# Fitting a minibinder to the helical surface of FlgN

The flagellar protein FlgN from Geovibrionaceae posed a problem of mixed chemistry. Its site ran along several helices and adjoining loops, with aromatic and aliphatic side chains lying among acidic and basic ones. A binder had to cover the greasy patches without stranding charged groups away from water.

Target sequence: MDRFRNLLDILKSQCELYSELASVMAIEKETVARWNVDDTLELTKRKDTLVYKEKLLEEARRTIIKKISMDEGRDDMSLTDIIALMDEDGLKREFNQVRTDLKNVMHRLNDENLALKILYRTNIGLVNDFFDRLGITAGSTYGTHGKSRGVNSLLDKRG

Starting binder, 91 residues: NPNMTKEEQLLSADYEQPYLLELMVIYAIKFAEKYKNADDELDEIAKAATDEEILMLENIIKYLKRHKGKSEEGKLAIEMLEELVKRAKSR

Modelled complex:
Amino acid sequence: MDRFRNLLDILKSQCELYSELASVMAIEKETVARWNVDDTLELTKRKDTLVYKEKLLEEARRTIIKKISMDEGRDDMSLTDIIALMDEDGLKREFNQVRTDLKNVMHRLNDENLALKILYRTNIGLVNDFFDRLGITAGSTYGTHGKSRGVNSLLDKRG
Amino acid sequence: NPNMTKEEQLLSADYEQPYLLELMVIYAIKFAEKYKNADDELDEIAKAATDEEILMLENIIKYLKRHKGKSEEGKLAIEMLEELVKRAKSR
């Protein structure tokens, strides 16, 4: 019971964190569209902090699932397997709800990421279009950037 | 993409930002080098600039002032872009 409640608390915290990350991305779409680079850079720092916290929550989740699995004499139980152990209908309902909430917020995150990527690429296009008609090129280092595998000389930078 | 780390998945759009910022700096410096002694060409560029391009240029200038304003090439880039925007707005 204590381990199941602890796991539920971790999952609820992950859901809240992903929801906050999606909200930061929604704000970032506005600052990118307005060309507000300084505000956009501050939002990137907030996202980095949230991702660090996500790593800690993910580690905590894995630790508690390992403990539950060991108590059951099993290895690497899924969340579905763990829910099946529960006798209490109220707790099962809370776990099923948080699983649905996590699914929904991850879809929202994917949508926000895609929308944000499109906005950045629109701004990159405007910069390229203006300077290209002036006969100015950025050089070959960025000639392949923006493809689907599209990390390049900036792959080791986040800011 | 199943080969991406969780961090890469959560922050996939963030790779576009440093690329945009680097382009802004590279282009601004090259613009200043090309047009520093080309006063008549600046007028032609300013005449053709759209409102959206003027907004873009204003924000490139703002970024340069905060992050590149101490270098000589940054100072020239700021000066040249400010002159371009000034001319574009006077039309």
């Amino acid at each position: 019971m204590d381990r199941f409640r602890n796991l539920l608390d971790i999952l609820k915290s992950q859901c809240e964190l992903y929801s906050e990350l999606a909200s930061v991305m929604a704000i970032e779409k506005e600052t990118v569209a307005r060309w507000n680079v300084d505000d956009t850079l501050e939002l990137t720092k907030r996202k980095d902090t949230l991702v660090y916290k996500e790593k800690l929550l993910e580690e905590a989740r894995r630790t508690i699932i390992k403990k539950i699995s060991m108590d059951e004499g099993r290895d690497d139980m899924s969340l579905t397997d763990i829910i099946a152990l529960m006798d209490e209908d109220g707790l099962k309902r809370e776990f099923n709800q948080v699983r649905t909430d996590l699914k929904n917020v991850m879809h929202r995150l994917n949508d926000e990421n895609l929308a944000l990527k499109i906005l950045y690429r629109t701004n990159i296009g405007l910069v390229n279009d203006f300077f290209d008609r002036l006969g100015i090129t950025a050089g070959s280092t960025y000639g392949t950037h923006g493809k689907s595998r599209g990390v390049n000389s900036l792959l080791d930078k986040r800011g | 993409n199943p080969n991406m780390t969780k961090e890469e998945q959560l922050l996939s759009a963030d790779y576009e930002q440093p690329y945009l910022l680097e382009l802004m700096v590279i282009y601004a410096i090259k613009f200043a080098e090309k047009y520093k002694n080309a006063d008549d060409e600046l007028d032609e560029i300013a005449k053709a600039a759209t409102d959206e391009e003027i907004l873009m240029l204003e924000n490139i200038i703002k970024y340069l002032k905060r992050h590149k304003g101490k270098s000589e090439e940054g100072k020239l880039a700021i000066e040249m872009l400010e002159e371009l925007v000034k001319r574009a707005k006077s039309r």

All structures and effects on binding described here came from computation, not experiment. A script chose the swaps, and each mutant was built from and compared with the current lead, the best design up to that point.

## 1. Binder Asp14 and Leu20

Asparagine in place of Asp14 and phenylalanine in place of Leu20, both in helix 2, impaired predicted binding. Asn14 escaped the target's acidic Glu28 and Asp48, but traded a salt bridge with target Lys47 for a hydrogen bond. Phe20 met the same target residues as leucine: Trp35, Asn123 and Ile124. Either lost charge or added bulk may have hurt, and the starting design remained the current lead.

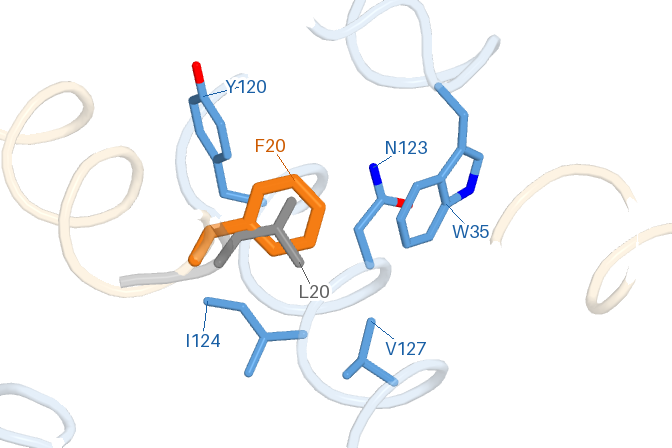
Phenylalanine (orange) in place of binder Leu20 (gray), with target residues in blue, including Trp35, Asn123 and Ile124. In every panel, a dashed line is a polar contact in that particular model; the description keeps to bonds found in a majority of the models.

## 2. Binder Tyr15 and Asp43

With aspartate in place of Tyr15 and asparagine in place of Asp43, the binder was predicted to bind more strongly. Tyr15, in helix 2, had only grazed target Val151, while Asp43, in helix 3, had no lasting partner. Neither replacement engaged FlgN, so the contacts left the gain unexplained. This mutant became the current lead.

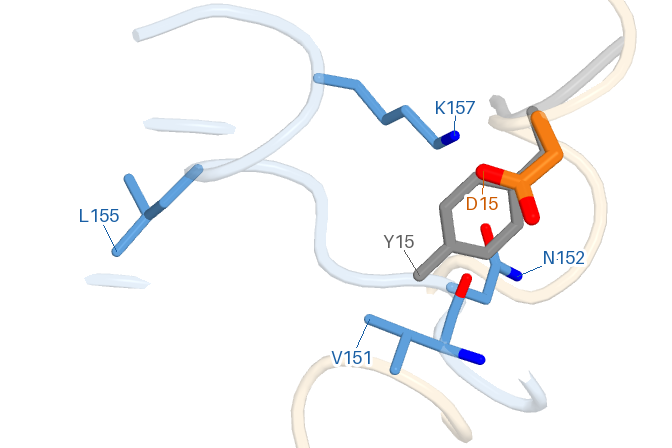
Aspartate in place of binder Tyr15, with target Val151, Leu155 and Lys157.

## 3. Binder Asn3, Glu16 and Tyr63

Predicted affinity was compromised by leucine in place of Asn3, arginine in place of Glu16 and leucine in place of Tyr63. Arg16 gave up a salt bridge to target Arg121 and sat near the like charge of target Lys47. Leu63, in helix 4, lost target Val37, while the loop residue Leu3 reached target Leu79, and the binder shifted. Charge reversal was a plausible cause, though not isolated.

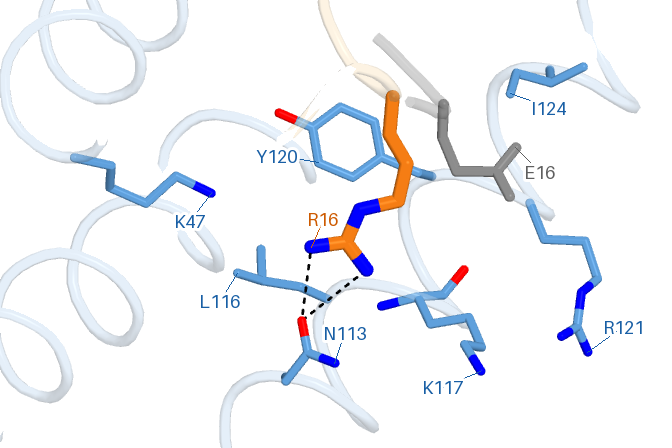
Arginine in place of binder Glu16, with target Lys47, Tyr120 and Arg121.

## 4. Binder Ile26 and Lys30

Introduced into helix 2, lysine in place of Ile26 and arginine in place of Lys30 had essentially no effect on modelled binding. Contact between position 26 and target Ala138 loosened. Arg30, also long and positive, preserved lysine's packing against target Ile136 and its hydrogen bond to the target's Thr137 backbone. Neither swap was kept.

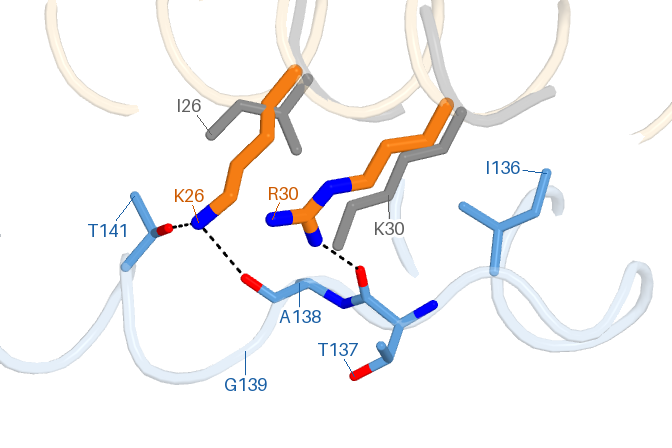
Lysine in place of binder Ile26 and arginine in place of Lys30, with target Ile136, Thr137 and Ala138.

## 5. Binder Glu7, Leu10 and Arg66

Given isoleucine in place of Glu7, phenylalanine in place of Leu10 and lysine in place of Arg66, the binder was expected to bind about as strongly. As its position shifted, Ile7 in helix 1 took over target Tyr18, Leu21 and Glu54 from Leu10, perhaps compensating for Phe10 moving toward target Leu109. Lys66 retained the salt bridge to target Asp38. The current lead stood.

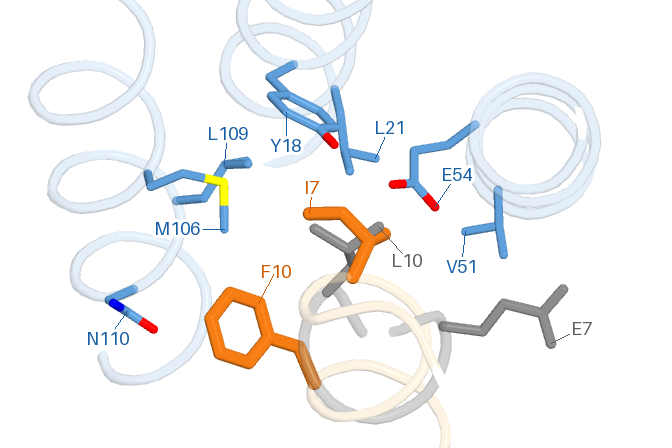
Isoleucine in place of binder Glu7 and phenylalanine in place of Leu10, with target Tyr18, Leu21 and Met106.

## 6. Binder Gln17 and Met80

Computed affinity was essentially unaltered by lysine in place of Gln17 and alanine in place of Met80. Lys17, in helix 2, kept glutamine's contacts with target Thr44 and Tyr120. It added a salt bridge to target Glu28, possibly offset by repulsion from target Lys47. Position 80, in helix 5, stayed off the interface. Both swaps were dropped.

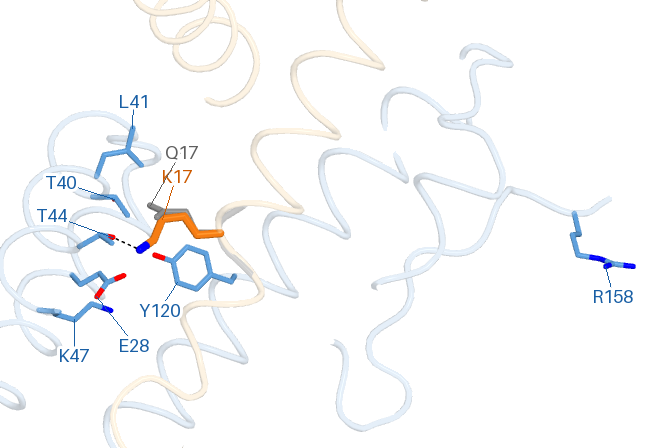
Lysine in place of binder Gln17, with target Glu28, Thr44 and Lys47.

## 7. Binder Leu23 and Tyr27

Phenylalanine in place of Leu23 and alanine in place of Tyr27 impaired predicted binding. From helix 2, Tyr27 had spanned the target's Val127, Phe131 and the loop from Ile136 to Ala138, hydrogen-bonding to its Asn128. Alanine reached only Phe131. Phe23 covered part of the vacated surface, apparently too little to replace the tyrosine.

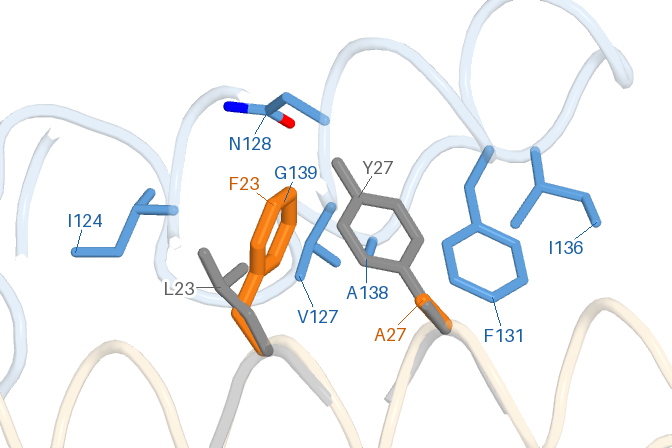
Phenylalanine in place of binder Leu23 and alanine in place of Tyr27, with target Val127, Asn128 and Phe131.

## 8. Binder Glu7, Gln17 and Glu52

With aspartate in place of Glu7, arginine in place of Gln17 and leucine in place of Glu52, predicted binding was about as strong as before. Asp7 exchanged packing against target Val51 for a salt bridge to target Lys55. Arg17 met the same opposing pair of charges as lysine had, and Leu52, like glutamate, lay against target Leu126. None was retained.

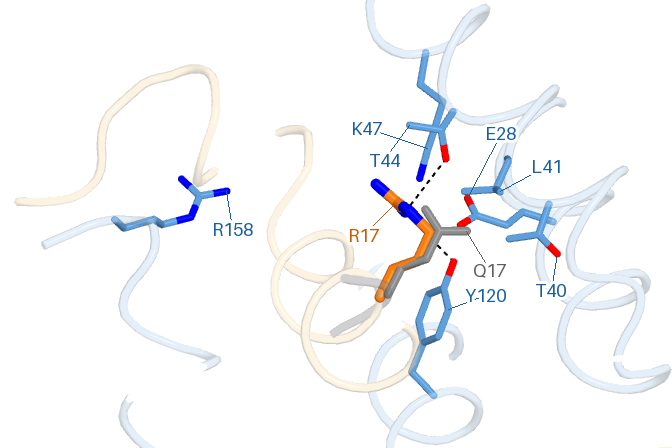
Arginine in place of binder Gln17, with target Glu28, Thr44 and Lys47.

## 9. Binder Tyr19, Leu23 and Leu57

Modelled affinity fell with aspartate in place of Tyr19, lysine in place of Leu23 and serine in place of Leu57. Asp19 held target Ile124 but lost His145, and Ser57, in helix 4, scarcely reached target Phe130. Lys23 made firmer contact with target Ile124 and Asn128. Putting polar groups against a largely nonpolar surface probably carried a cost.

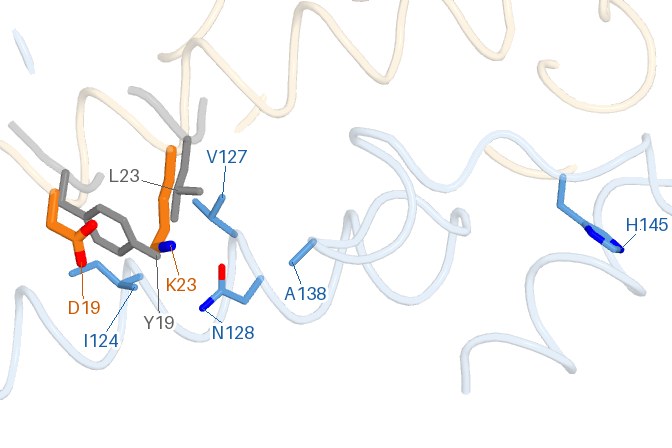
Aspartate in place of binder Tyr19 and lysine in place of Leu23, with target Ile124, Asn128 and His145.

## 10. Binder Gln17, Pro18 and Lys47

Lysine in place of Gln17, with glutamate in place of both Pro18 and Lys47, improved predicted binding. Lys17 kept target Thr44 and Tyr120, and neither glutamate touched FlgN consistently. Elsewhere, binder Ser12 gained a hydrogen bond to target Lys117, and binder Asn59 one to the target's Val37 backbone. Since Lys17 had brought no gain in mutant 6, helix 2 may have benefited from losing proline, which lacks a backbone amide hydrogen. All three swaps entered the current lead.

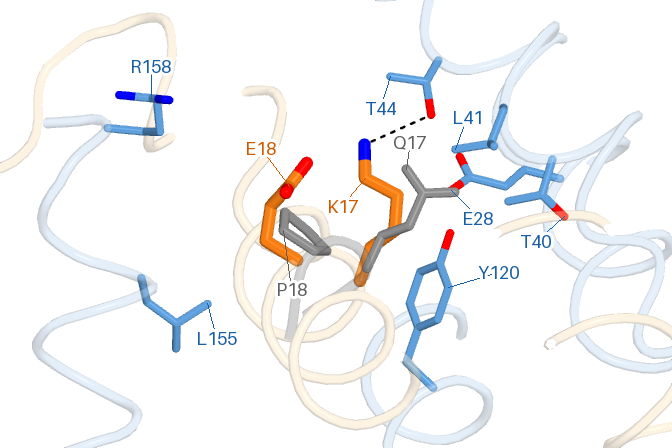
Lysine in place of binder Gln17 and glutamate in place of Pro18, with target Glu28, Thr44 and Tyr120.

## 11. Binder Glu16, Phe31 and Met56

With tyrosine in place of Glu16, tryptophan in place of Phe31 and arginine in place of Met56, the binder was predicted to bind far less strongly. Tyr16 lost the salt bridge to target Arg121, Trp31 lost target Ile136, and the binder moved. Met56, in helix 4, had nestled among target Trp35, Leu126, Val127 and Phe130. Arginine kept only Trp35, likely because its charge suited that greasy patch poorly.

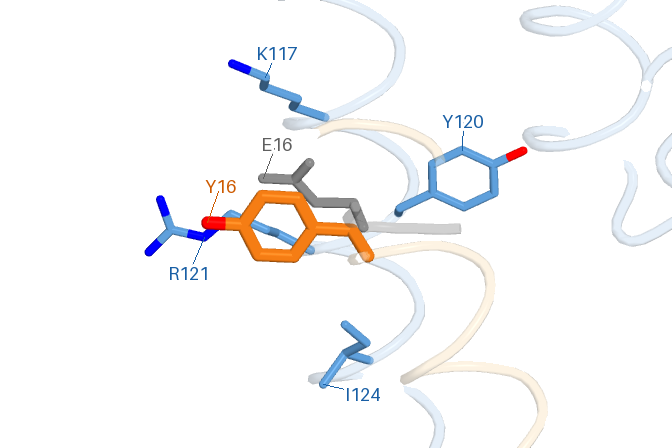
Tyrosine in place of binder Glu16, with target Lys117, Tyr120 and Arg121.

## 12. Binder Ile29 and Glu73

Predicted affinity hardly changed with glutamate in place of Ile29 and glutamine in place of Glu73. These positions, in helices 2 and 5, had no persistent target partner before or after, and the swaps were set aside.

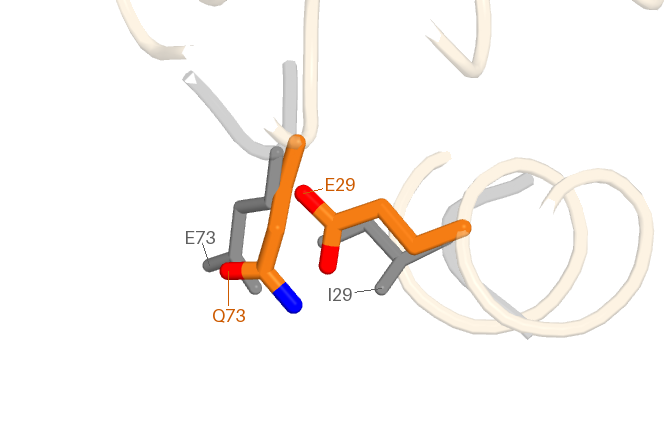
Glutamate in place of binder Ile29 and glutamine in place of Glu73, with no target residue near enough to draw.

## 13. Binder Leu11, Leu20 and Ile26

Phenylalanine in place of Leu11, alanine in place of Leu20 and valine in place of Ile26 severely impaired computed binding. Phe11, in a loop, kept target Val51 but lost target Lys47, while Val26 still met target Ala138. Ala20 no longer reached target Trp35 or Asn123, suggesting a poorly filled gap in the interface.

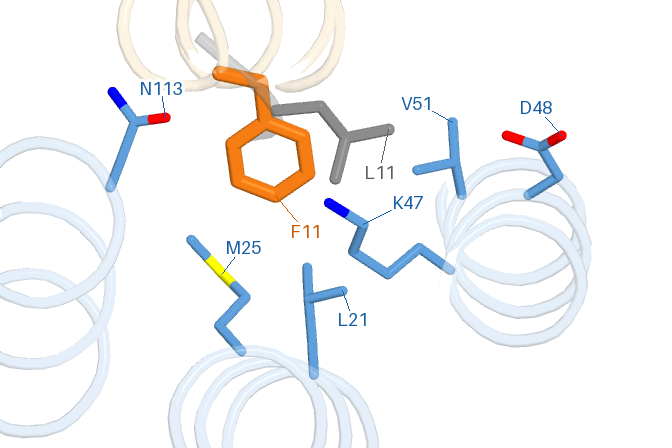
Phenylalanine in place of binder Leu11, with target Met25, Lys47 and Val51.

## 14. Binder Glu16, Tyr19 and Leu20

Carrying glycine in place of Glu16, phenylalanine in place of Tyr19 and proline in place of Leu20, the binder was expected to bind much less strongly. Gly16 forfeited the salt bridge, and Pro20 retained only target Ile124. The binder resettled, with Phe19 leaving target Ile124 for the region around target Trp35. Glycine and proline both disfavor helices, so helix 2 itself may have suffered.

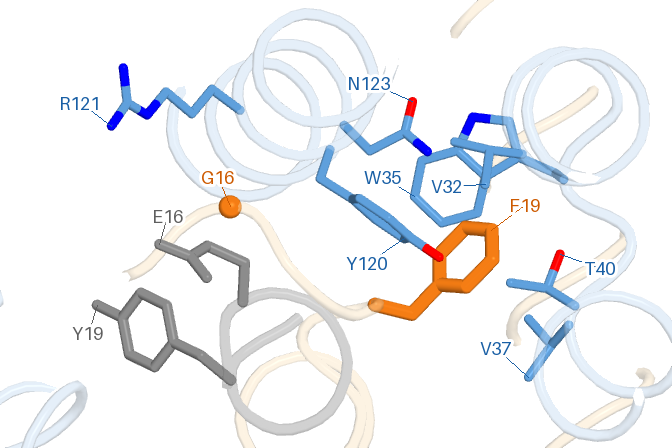
Glycine in place of binder Glu16 and phenylalanine in place of Tyr19, with the old binder overlaid on the new pose beside target Trp35, Tyr120 and Arg121.

## 15. Binder Ile26 and Tyr35

Modelled affinity stayed about level with threonine in place of Ile26 and phenylalanine in place of Tyr35. Thr26 let go of target Ala138. Phe35, also in helix 2, still lay against target Leu134 but had no hydroxyl to bond with its backbone. Both lost contacts seemed dispensable, and the current lead was unchanged.

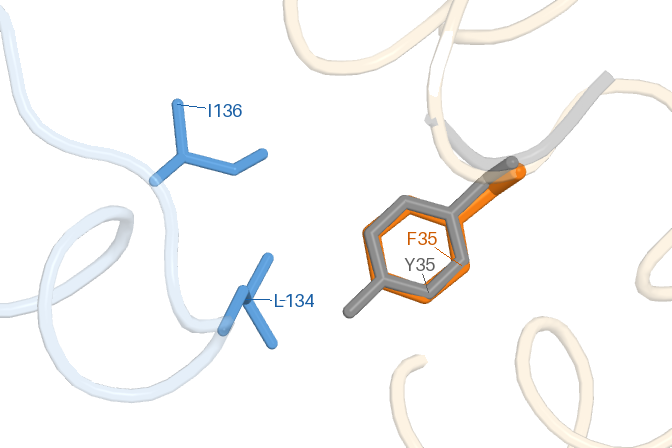
Phenylalanine in place of binder Tyr35, with target Leu134 and Ile136.

## 16. Binder Glu7 and Leu10

Arginine in place of Glu7 and isoleucine in place of Leu10 had no appreciable effect on predicted binding. Arg7 shed both an attraction to target Lys55 and a repulsion from target Asp48, which may have cancelled. Ile10 left the target's Tyr18, Leu21, Glu54 and Asn113 but kept its Met106 and gained its Leu109. Neither swap was adopted.

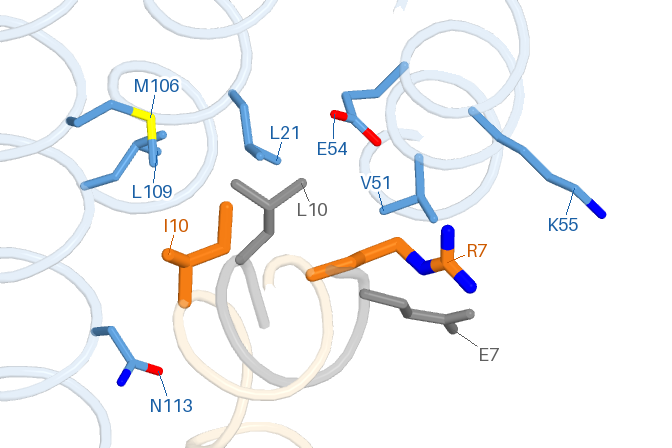
Arginine in place of binder Glu7 and isoleucine in place of Leu10, with target Val51, Lys55 and Met106.

## 17. Binder Leu20 and Leu57

With alanine in place of Leu20 and lysine in place of Leu57, the binder was predicted to bind far less strongly. Ala20 again lost target Trp35 and Asn123, and Lys57 abandoned target Phe130. New packing by binder Leu21 and Met24 apparently could not make up for two weakened hydrophobic patches.

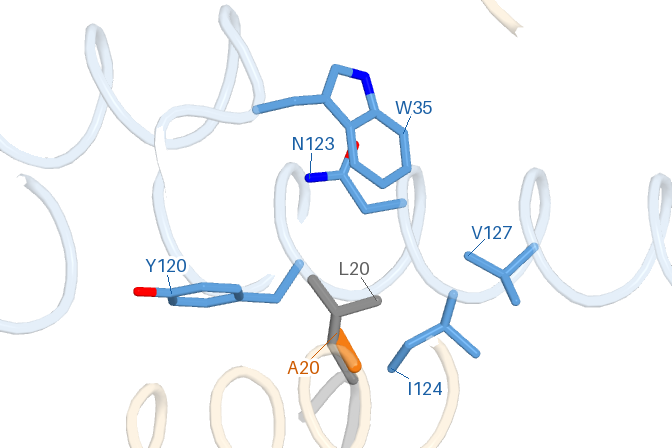
Alanine in place of binder Leu20, with target Trp35, Asn123 and Ile124.

## What FlgN wanted from a binder

Mutant 10 was the best design overall, with predicted binding far better than at the start. It carried Asp15 and Asn43 from mutant 2, plus Lys17, Glu18 and Glu47.

Final sequence: NPNMTKEEQLLSADDEKEYLLELMVIYAIKFAEKYKNADDELNEIAEAATDEEILMLENIIKYLKRHKGKSEEGKLAIEMLEELVKRAKSR

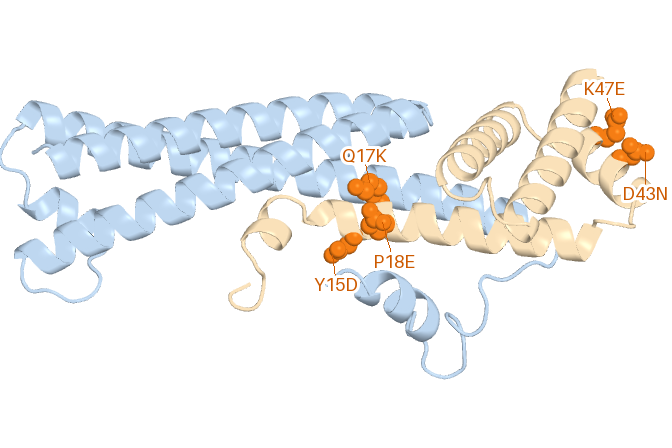
The final complex, with the target pale blue, the binder pale orange and side chains that differ from the start as orange spheres.

Of the retained swaps, only Lys17 steadily touched the target, so the gains may have been indirect. Because swaps always came in groups, the role of any single position remained an inference.

The predictions favored an intact hydrophobic face on binder helices 2 and 4: leucine at 20 against target Trp35 and Ile124, aromatics at 27 and 31 against target Phe131, and nonpolar chains at 56 and 57 against target Phe130. They also favored glutamate at binder position 16 opposite target Arg121 and, more tentatively, aspartate at 14 opposite target Lys47. Binder positions 7, 10, 17 and 26 tolerated variety. The changes to avoid, by these predictions, were resizing Leu20, trimming Tyr27, removing the acid at 16, putting polar or charged groups on the hydrophobic face, and placing glycine or proline in helix 2.